User: The target is the regulatory protein RecX from Gammaproteobacteria.

Target sequence: MGFWDKAFDVAKNVGTAAMSAVEESANETREIKLKCEGKSDDELLRMIHSDGFFSSSSKEKAIAFSTLKSRGYSAEDINAAKR

Starting minibinder: SSDDDADEIEKLIKKLQAKILKIAALYLKLAEKNGDPEKAKRIKRYIKKLQPALKEIIELLIDMVDFQDWLQ

Co-folded model of the target and the binder:
Amino acid sequence: MGFWDKAFDVAKNVGTAAMSAVEESANETREIKLKCEGKSDDELLRMIHSDGFFSSSSKEKAIAFSTLKSRGYSAEDINAAKR
Amino acid sequence: SSDDDADEIEKLIKKLQAKILKIAALYLKLAEKNGDPEKAKRIKRYIKKLQPALKEIIELLIDMVDFQDWLQ
Repeated sequence: MGFWDKAFDVAKNVGTAAMSAVEESANETREIKLKCEGKSDDELLRMIHSDGFFSSSSKEKAIAFSTLKSRGYSAEDINAAKR
Repeated sequence: SSDDDADEIEKLIKKLQAKILKIAALYLKLAEKNGDPEKAKRIKRYIKKLQPALKEIIELLIDMVDFQDWLQ
């Protein structure tokens, strides 16, 4: 009984922390999705093709890429628009 | 093909999501069995937030795989 009570408490605390981390990551992802939805096609293309120190993160680029595809762009269209 | 790979990854992620939700439901049952209604309320709140949060993360992971395939 004592060992299992302690093991349950540890598993519960780890599970609560993991749920909070998932929620925080999901909130950040939703915020990026909303920002991308508010951007023009040209702005999204600039994000995807950005390079260097101040470029968008891989997460932001992936969401921008998905956003353009949802607007009807193909992968070939996005590639052709590279500057 | 990259489309087939993304489908397989999505299936695996959905199975993981189901397991995480099942574990959370077991914690809820234990809290209810122990007669701790405040803990049961907190766990119910977490489960309610967890389902859409996991969906959001799964969609992000699929988007990242698709983007990485495009880069290569």

Advisor: All structures and binding changes here are computed predictions, not experimental observations.

User: If I introduce Ala53Phe and Asp63Asn into the binder, does predicted binding go down?

Advisor: Yes, it drops. Both sit in the binder's second helix, but neither the start nor this variant docks convincingly, so contacts cannot explain why. The start remains the running best.

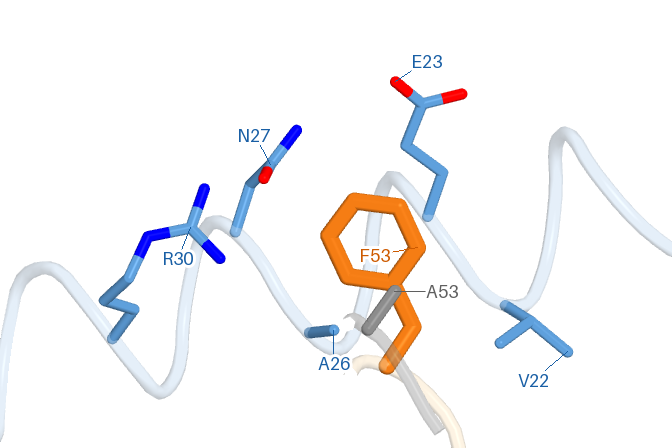
Ala53Phe near the target's Ala26 and Arg30, with the old side chain gray, the new one orange and target residues blue. Each close-up shows one of several predicted models, with close polar atoms joined by dashes; only those that persist from model to model count as bonds in the text.

User: Is the Leu50Glu, Glu56Arg, Ile57Val, Phe67Tyr variant a predicted improvement?

Advisor: No, it's a step backward. These second-helix replacements again give no reliable docking to interpret, and are dropped.

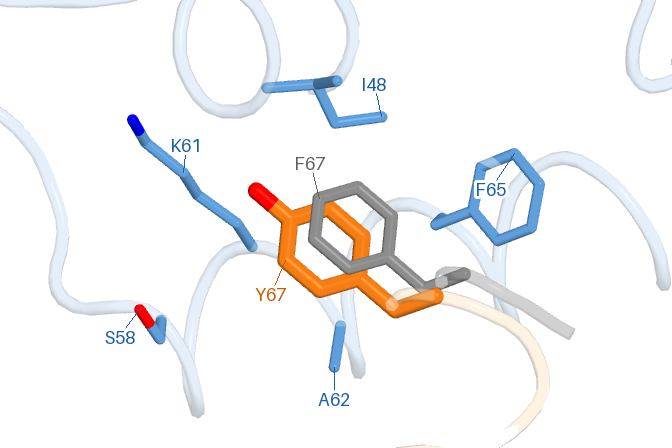
Phe67Tyr near the target's Lys61, Ala62 and Phe65.

User: How would you classify Arg42Leu with Ala53Asp?

Advisor: Affinity-enhancing, by prediction, and a credible complex appears. In the second helix, Leu42 rests against the target's Lys12, while Asp53 touches its Ala26 and forms a salt bridge with its Arg30. That charge pairing plausibly helps anchor the helix, though neither replacement is tested alone. This becomes the running best.

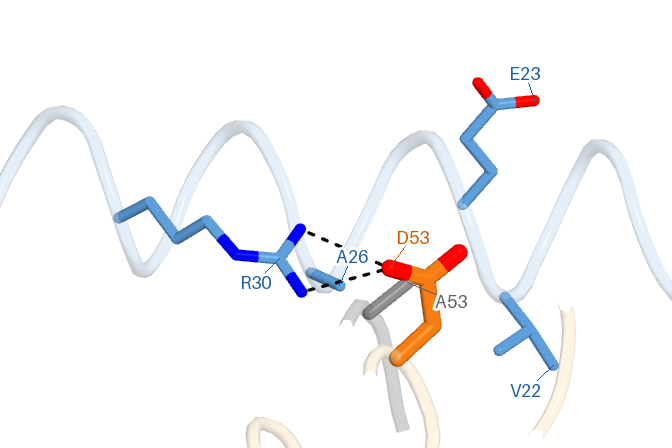
Ala53Asp beside the target's Ala26 and Arg30.

User: Would Ala31Ile, Glu56Asp, Ile57Glu and Phe67Leu likely compromise the binder's hold?

Advisor: Yes, severely, in the prediction, and the docking becomes uncertain. In the running best, Ala31 has no lasting contact, but Glu56 pairs with the target's Arg30 and Lys33, Ile57 touches its Val22 and Ser25, and Phe67 lies against its Lys61, Ala62 and Phe65. A shorter acid may not reach both charges, and leucine offers less surface than the ring.

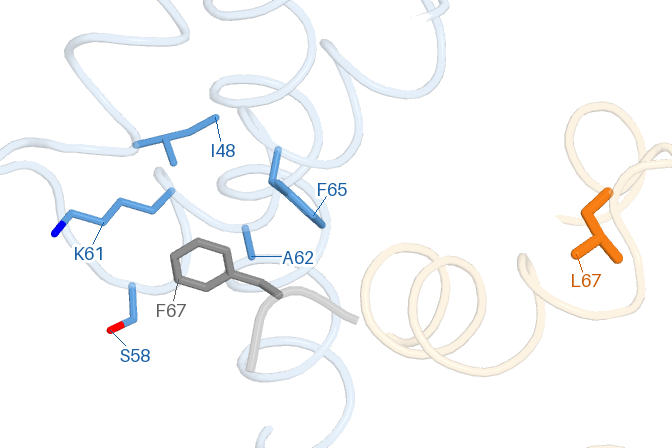
Phe67Leu, overlaid on the earlier pose, near the target's Lys61, Ala62 and Phe65.

User: How do Lys39Pro, Leu42Gln, Leu60Arg and Phe67Val change predicted binding?

Advisor: They erode it sharply, leaving no dependable complex. Binder Lys39 has a salt bridge to the target's Asp5, which proline cannot make. Binder Leu60 nestles among the target's Thr29, Lys59 and Ile63, where a positive charge may be unwelcome. The nonpolar contacts of binder Leu42 and Phe67 probably suffer too.

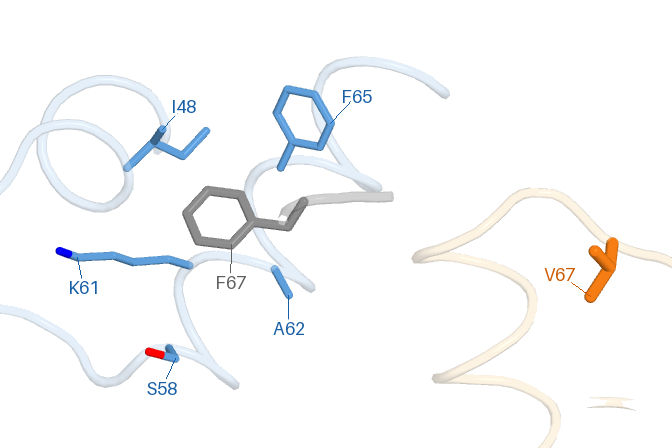
Phe67Val, overlaid on the earlier pose, near the target's Ala62 and Phe65.

User: Are Leu30Tyr and Ile57Phe deleterious?

Advisor: Yes, they are predicted to be, and the placement turns unreliable. Leu30, in the binder's first helix, touches the target's Trp4, and binder Ile57 meets its Val22 and Ser25. Either aromatic ring could be too bulky for its site.

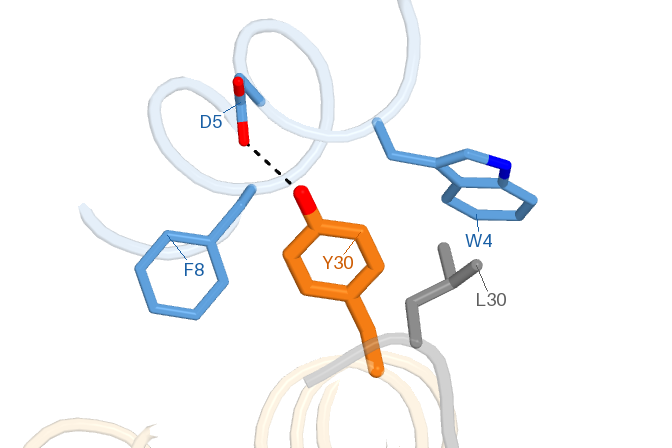
Leu30Tyr near the target's Trp4 and Phe8.

User: If I introduce Tyr27Gln, Lys39Arg, Asp53Leu and Glu59Gln, does predicted binding go down?

Advisor: Yes, it falls, with no clear docking. Binder Asp53 and Glu59 lose the charges that pair with the target's Arg30 and Lys33, a likely cost. Position 27 also loses the ring touching the target's Ala11, while position 39 keeps the positive charge that suits its Asp5.

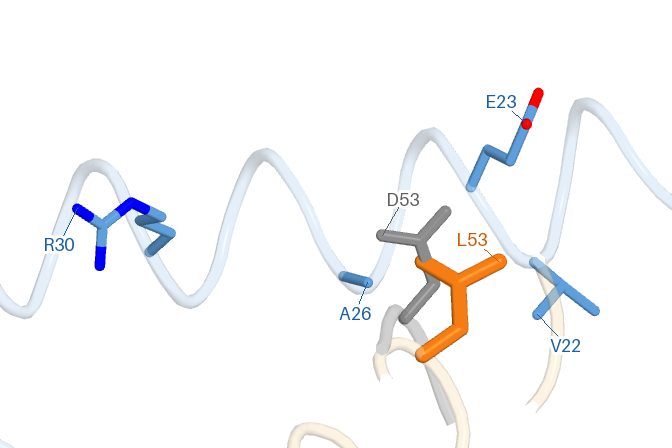
Asp53Leu near the target's Ala26 and Arg30.

User: Is the Leu42Pro, Tyr46Arg, Lys49Glu, Glu56Arg variant expected to improve on the running best?

Advisor: No, it's a long step backward, without a trustworthy pose. Binder Lys49 pairs with the target's Glu23, and Glu56 with its Arg30 and Lys33, so both reversals could turn attraction into repulsion. Proline may distort the helix, and binder Tyr46's hydrogen bond to the target's Thr16 is also at risk.

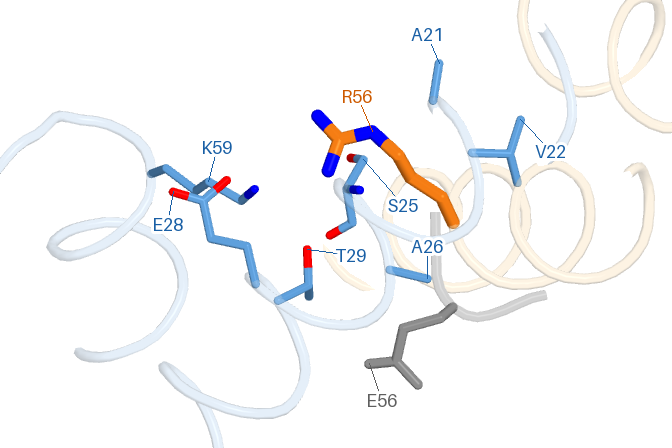
Glu56Arg, overlaid on the earlier pose, near the target's Ala26, Thr29 and Lys59.

User: How would you classify Leu30Phe with Phe67Val?

Advisor: Strongly affinity-reducing, as modelled, with no settled placement. The binder's side chain against the target's Trp4 grows, while the one against its Phe65 shrinks. Both stay hydrophobic, which suggests that shape matters too.

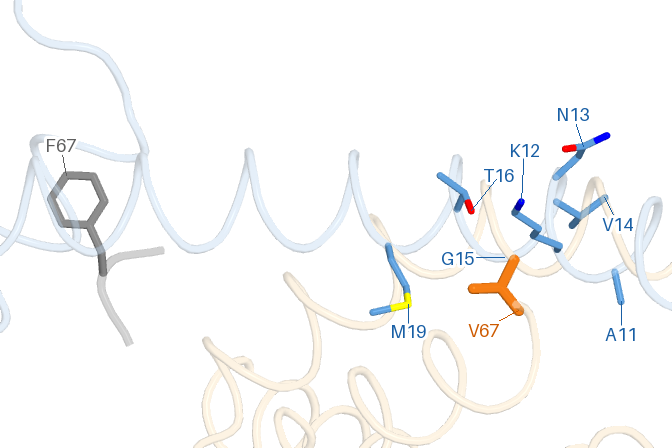
Phe67Val, overlaid on the earlier pose, with the target's Ala11 through Thr16 and Met19.

User: Would Lys19Leu, Lys33Thr, Ile57Leu and Trp70Tyr likely compromise the hold?

Advisor: Unlikely; the predicted hold tightens greatly, making this the running best. In the first helix, Leu19 reaches the target's Val22, a nonpolar match where lysine had no lasting contact, while position 33 stays uninvolved. Binder Leu57 keeps the target's Ser25 and trades its Val22 for Ala26. Tyr70 touches less than tryptophan did, but retains the target's Phe65, Ile78 and Asn79 and hydrogen-bonds to its His49.

The binder also shifts. Its Asp5 gains a hydrogen bond to the target's Ser58, its Lys15 meets the target's Ala21 and Ser25, and its Asp36 leaves the like-charged target Asp5. Binder Tyr27 and Leu30 lose their contacts. No single replacement can take the credit.

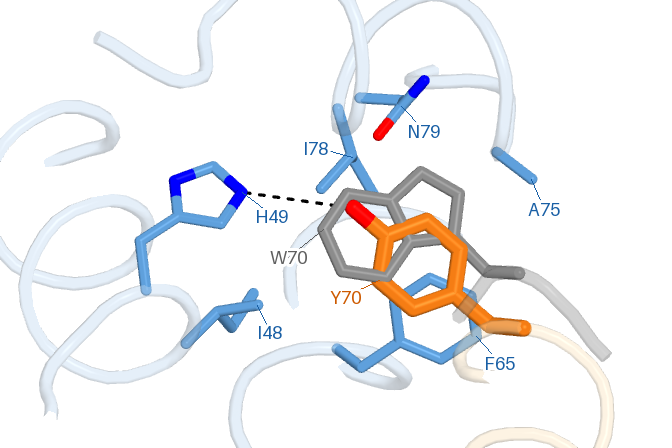
Trp70Tyr among the target's His49, Phe65, Ile78 and Asn79.

User: How do Lys15Arg and Leu50Lys change predicted binding?

Advisor: They erode it. Binder Arg15 keeps the target's Val22 and Ser25 but loses its Ala21. Binder Leu50 touches the target's Met19, whereas lysine makes no lasting contact, perhaps because a charged group suits that greasy neighbor poorly.

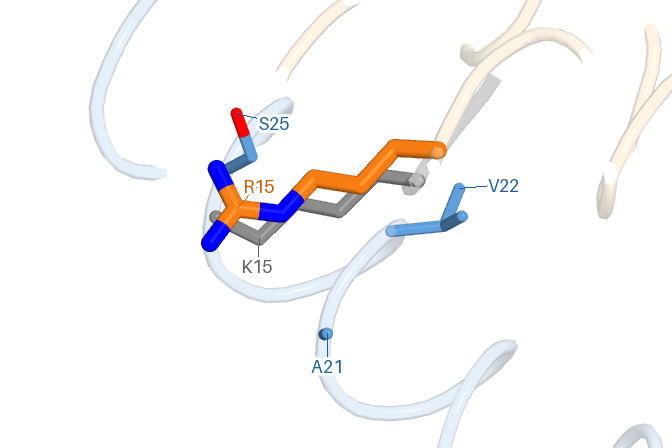
Lys15Arg beside the target's Ala21, Val22 and Ser25.

User: Are Phe67Leu and Tyr70Arg deleterious?

Advisor: Yes, severely so in the prediction, and the docking is no longer dependable. Both binder rings lie against the target's Phe65, with Phe67 also reaching its Ile48 and Tyr70 its Ile78. Losing both probably leaves this hydrophobic patch poorly covered.

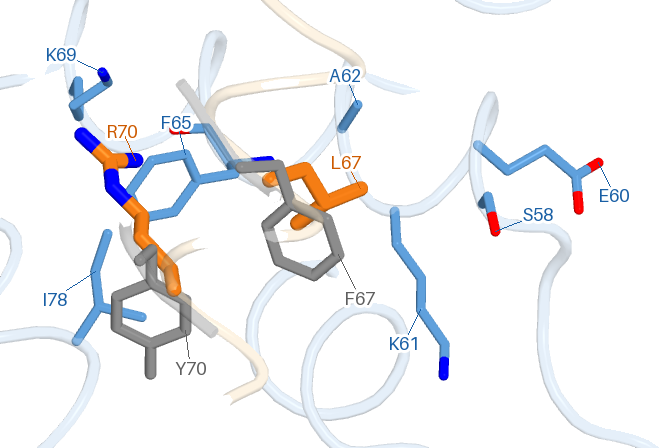
Phe67Leu and Tyr70Arg, overlaid on the earlier pose, near the target's Phe65, Lys69 and Ile78.

User: If I introduce Leu21Ile, Leu28Ile, Asp66Lys and Phe67Trp, does predicted binding go down?

Advisor: Yes, steeply, and no convincing complex remains. Binder Asp66 pairs with the target's Lys69, which a lysine would likely repel. The binder's leucines touch the target's Val14 and Phe8, where isoleucine's branching may fit differently, and tryptophan may overfill binder Phe67's site.

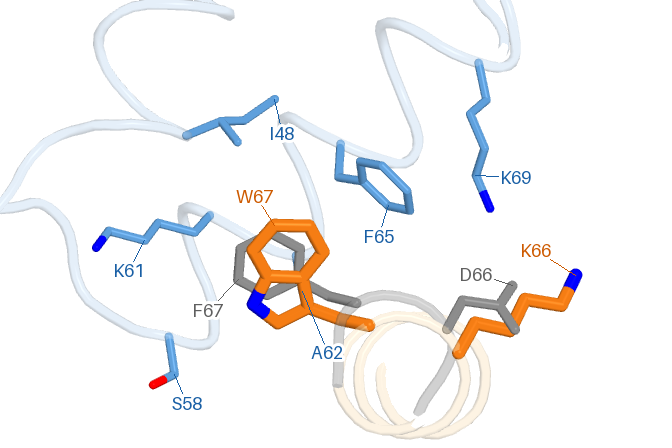
Phe67Trp and Asp66Lys, overlaid on the earlier pose, near the target's Phe65 and Lys69.

User: Is the Leu21Lys, Leu28Arg, Asp53Glu, Leu57Glu variant a predicted improvement?

Advisor: No, it's a major step backward. Binder Glu53 keeps the salt bridge to the target's Arg30, and Glu57 gains hydrogen bonds to its Ser25 and Thr29. However, positions 21 and 28 lose the target's Val14 and Phe8, and as the binder shifts, its Lys15 and Lys22 shed contacts too. The new polar bonds apparently cannot repay the lost packing.

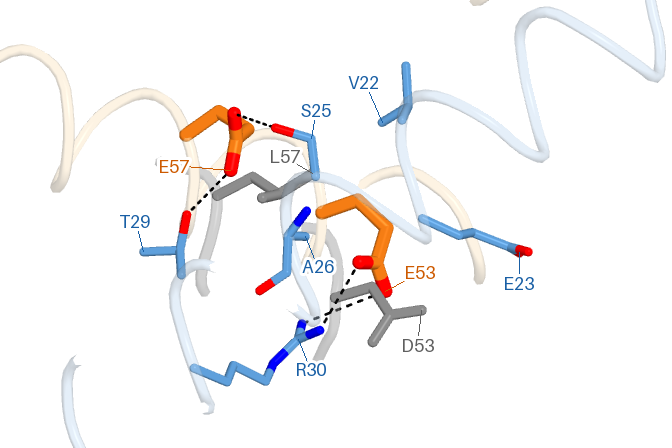
Asp53Glu and Leu57Glu near the target's Ser25, Thr29 and Arg30.

User: How would you classify Leu19Phe, Leu28Tyr, Glu56Arg and Leu60Ser together?

Advisor: Strongly affinity-reducing, by prediction, with no reliable placement. Rings may crowd the target's Val22 and Phe8, arginine cannot keep the salt bridges to its Arg30 and Lys33, and serine is probably too small to cover its Thr29, Lys59 and Ile63.

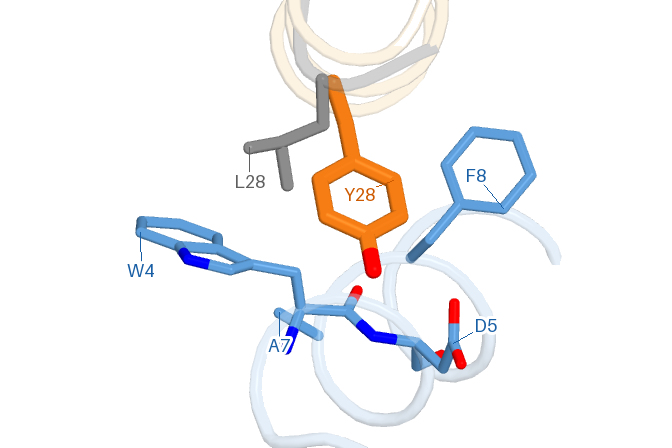
Leu28Tyr, overlaid on the earlier pose, near the target's Trp4 and Phe8.

User: Would Lys15Thr, Lys49Ser, Asp63Ile and Met64Leu likely compromise the hold?

Advisor: Unlikely; it is predicted to tighten, giving a new running best. Binder Ile63 gives up aspartate's hydrogen bond to the target's Ser66, but touches the target's Ala62, Ile63 and Ser66, plausibly a better nonpolar match. Binder Asp5 adds a backbone hydrogen bond to the target's Ser58.

Elsewhere, contacts thin: binder Thr15 keeps only the target's Val22, Leu64 merely grazes its Lys59 and Ala62, and Phe67 loses its Ile48. Position 49 has no lasting contact before or after. The gain belongs to the set.

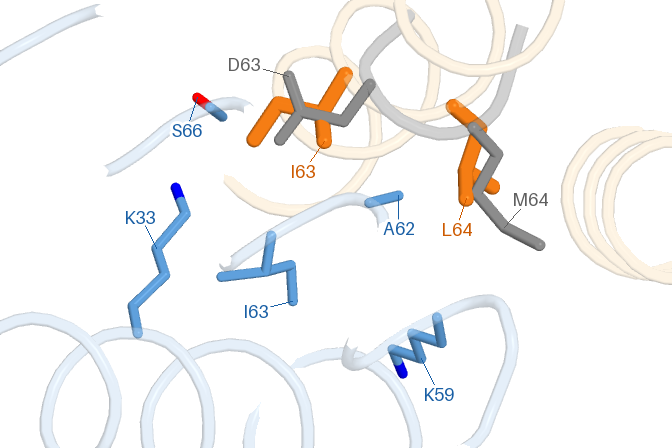
Asp63Ile and Met64Leu near the target's Ala62, Ile63 and Ser66.

User: How do Glu8Lys, Ala25Asp, Leu28Phe and Asp66Leu change predicted binding?

Advisor: They erode it badly, and the docking becomes doubtful. Binder Leu66 cannot keep the salt bridge to the target's Lys69, and Asp25 puts a charge where alanine touches its Ala11. Binder Phe28 may crowd the target's Phe8, while Lys8 brings a like charge near its Lys59.

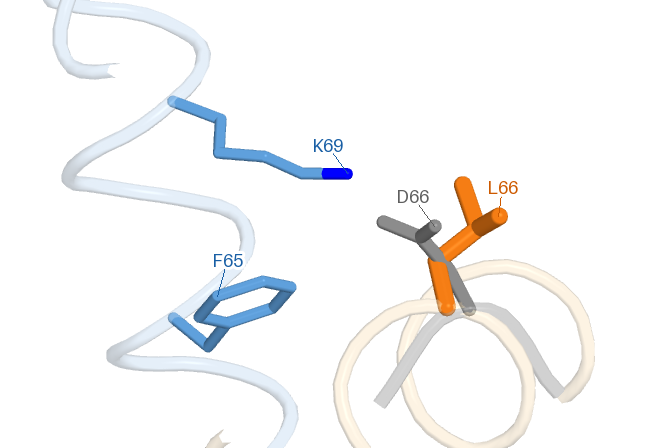
Asp66Leu, overlaid on the earlier pose, near the target's Phe65 and Lys69.

User: Which design is best overall, and what does this target want?

Advisor: The best carries Lys15Thr, Lys19Leu, Lys33Thr, Arg42Leu, Lys49Ser, Ala53Asp, Ile57Leu, Asp63Ile, Met64Leu and Trp70Tyr. Its predicted binding is far better than the start's, with a confidently modelled interface.

Final sequence: SSDDDADEIEKLIKTLQALILKIAALYLKLAETNGDPEKAKLIKRYIKSLQPDLKELIELLIILVDFQDYLQ

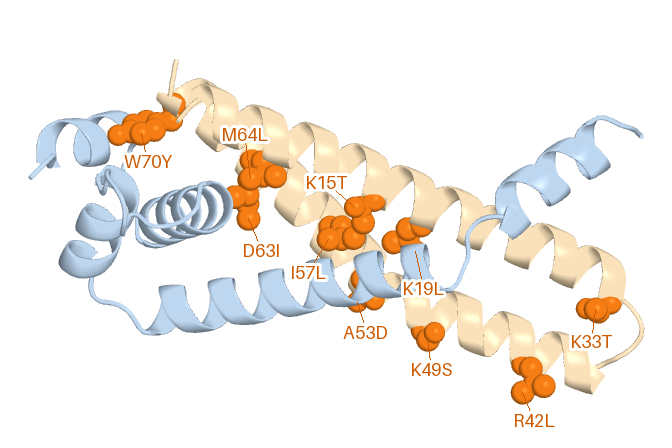
The final complex, with the target pale blue, the binder pale orange and side chains that differ from the start as orange spheres.

The predictions favor acids along the binder's second helix: Asp53, Glu56 and Glu59 facing the target's Arg30 and Lys33, and Asp66 facing its Lys69. Among them, aliphatic Leu57, Leu60 and Ile63 cover the target's Ala26, Thr29 and Ile63, while aromatic Phe67 and Tyr70 cover its Phe65.

On the first helix, they favor compact side chains: Thr15 and Leu19 against the target's Val22, Ala25 against its Ala11, and Leu28 against its Phe8. Binder Lys22 lies along the target's Val14 and Met19, and Asp5 hydrogen-bonds to its Ser58.

They disfavor neutralizing or reversing the second-helix acids, putting charges at nonpolar contacts, and replacing binder Leu28 or Phe67. Because replacements always come in groups, each preference remains an inference.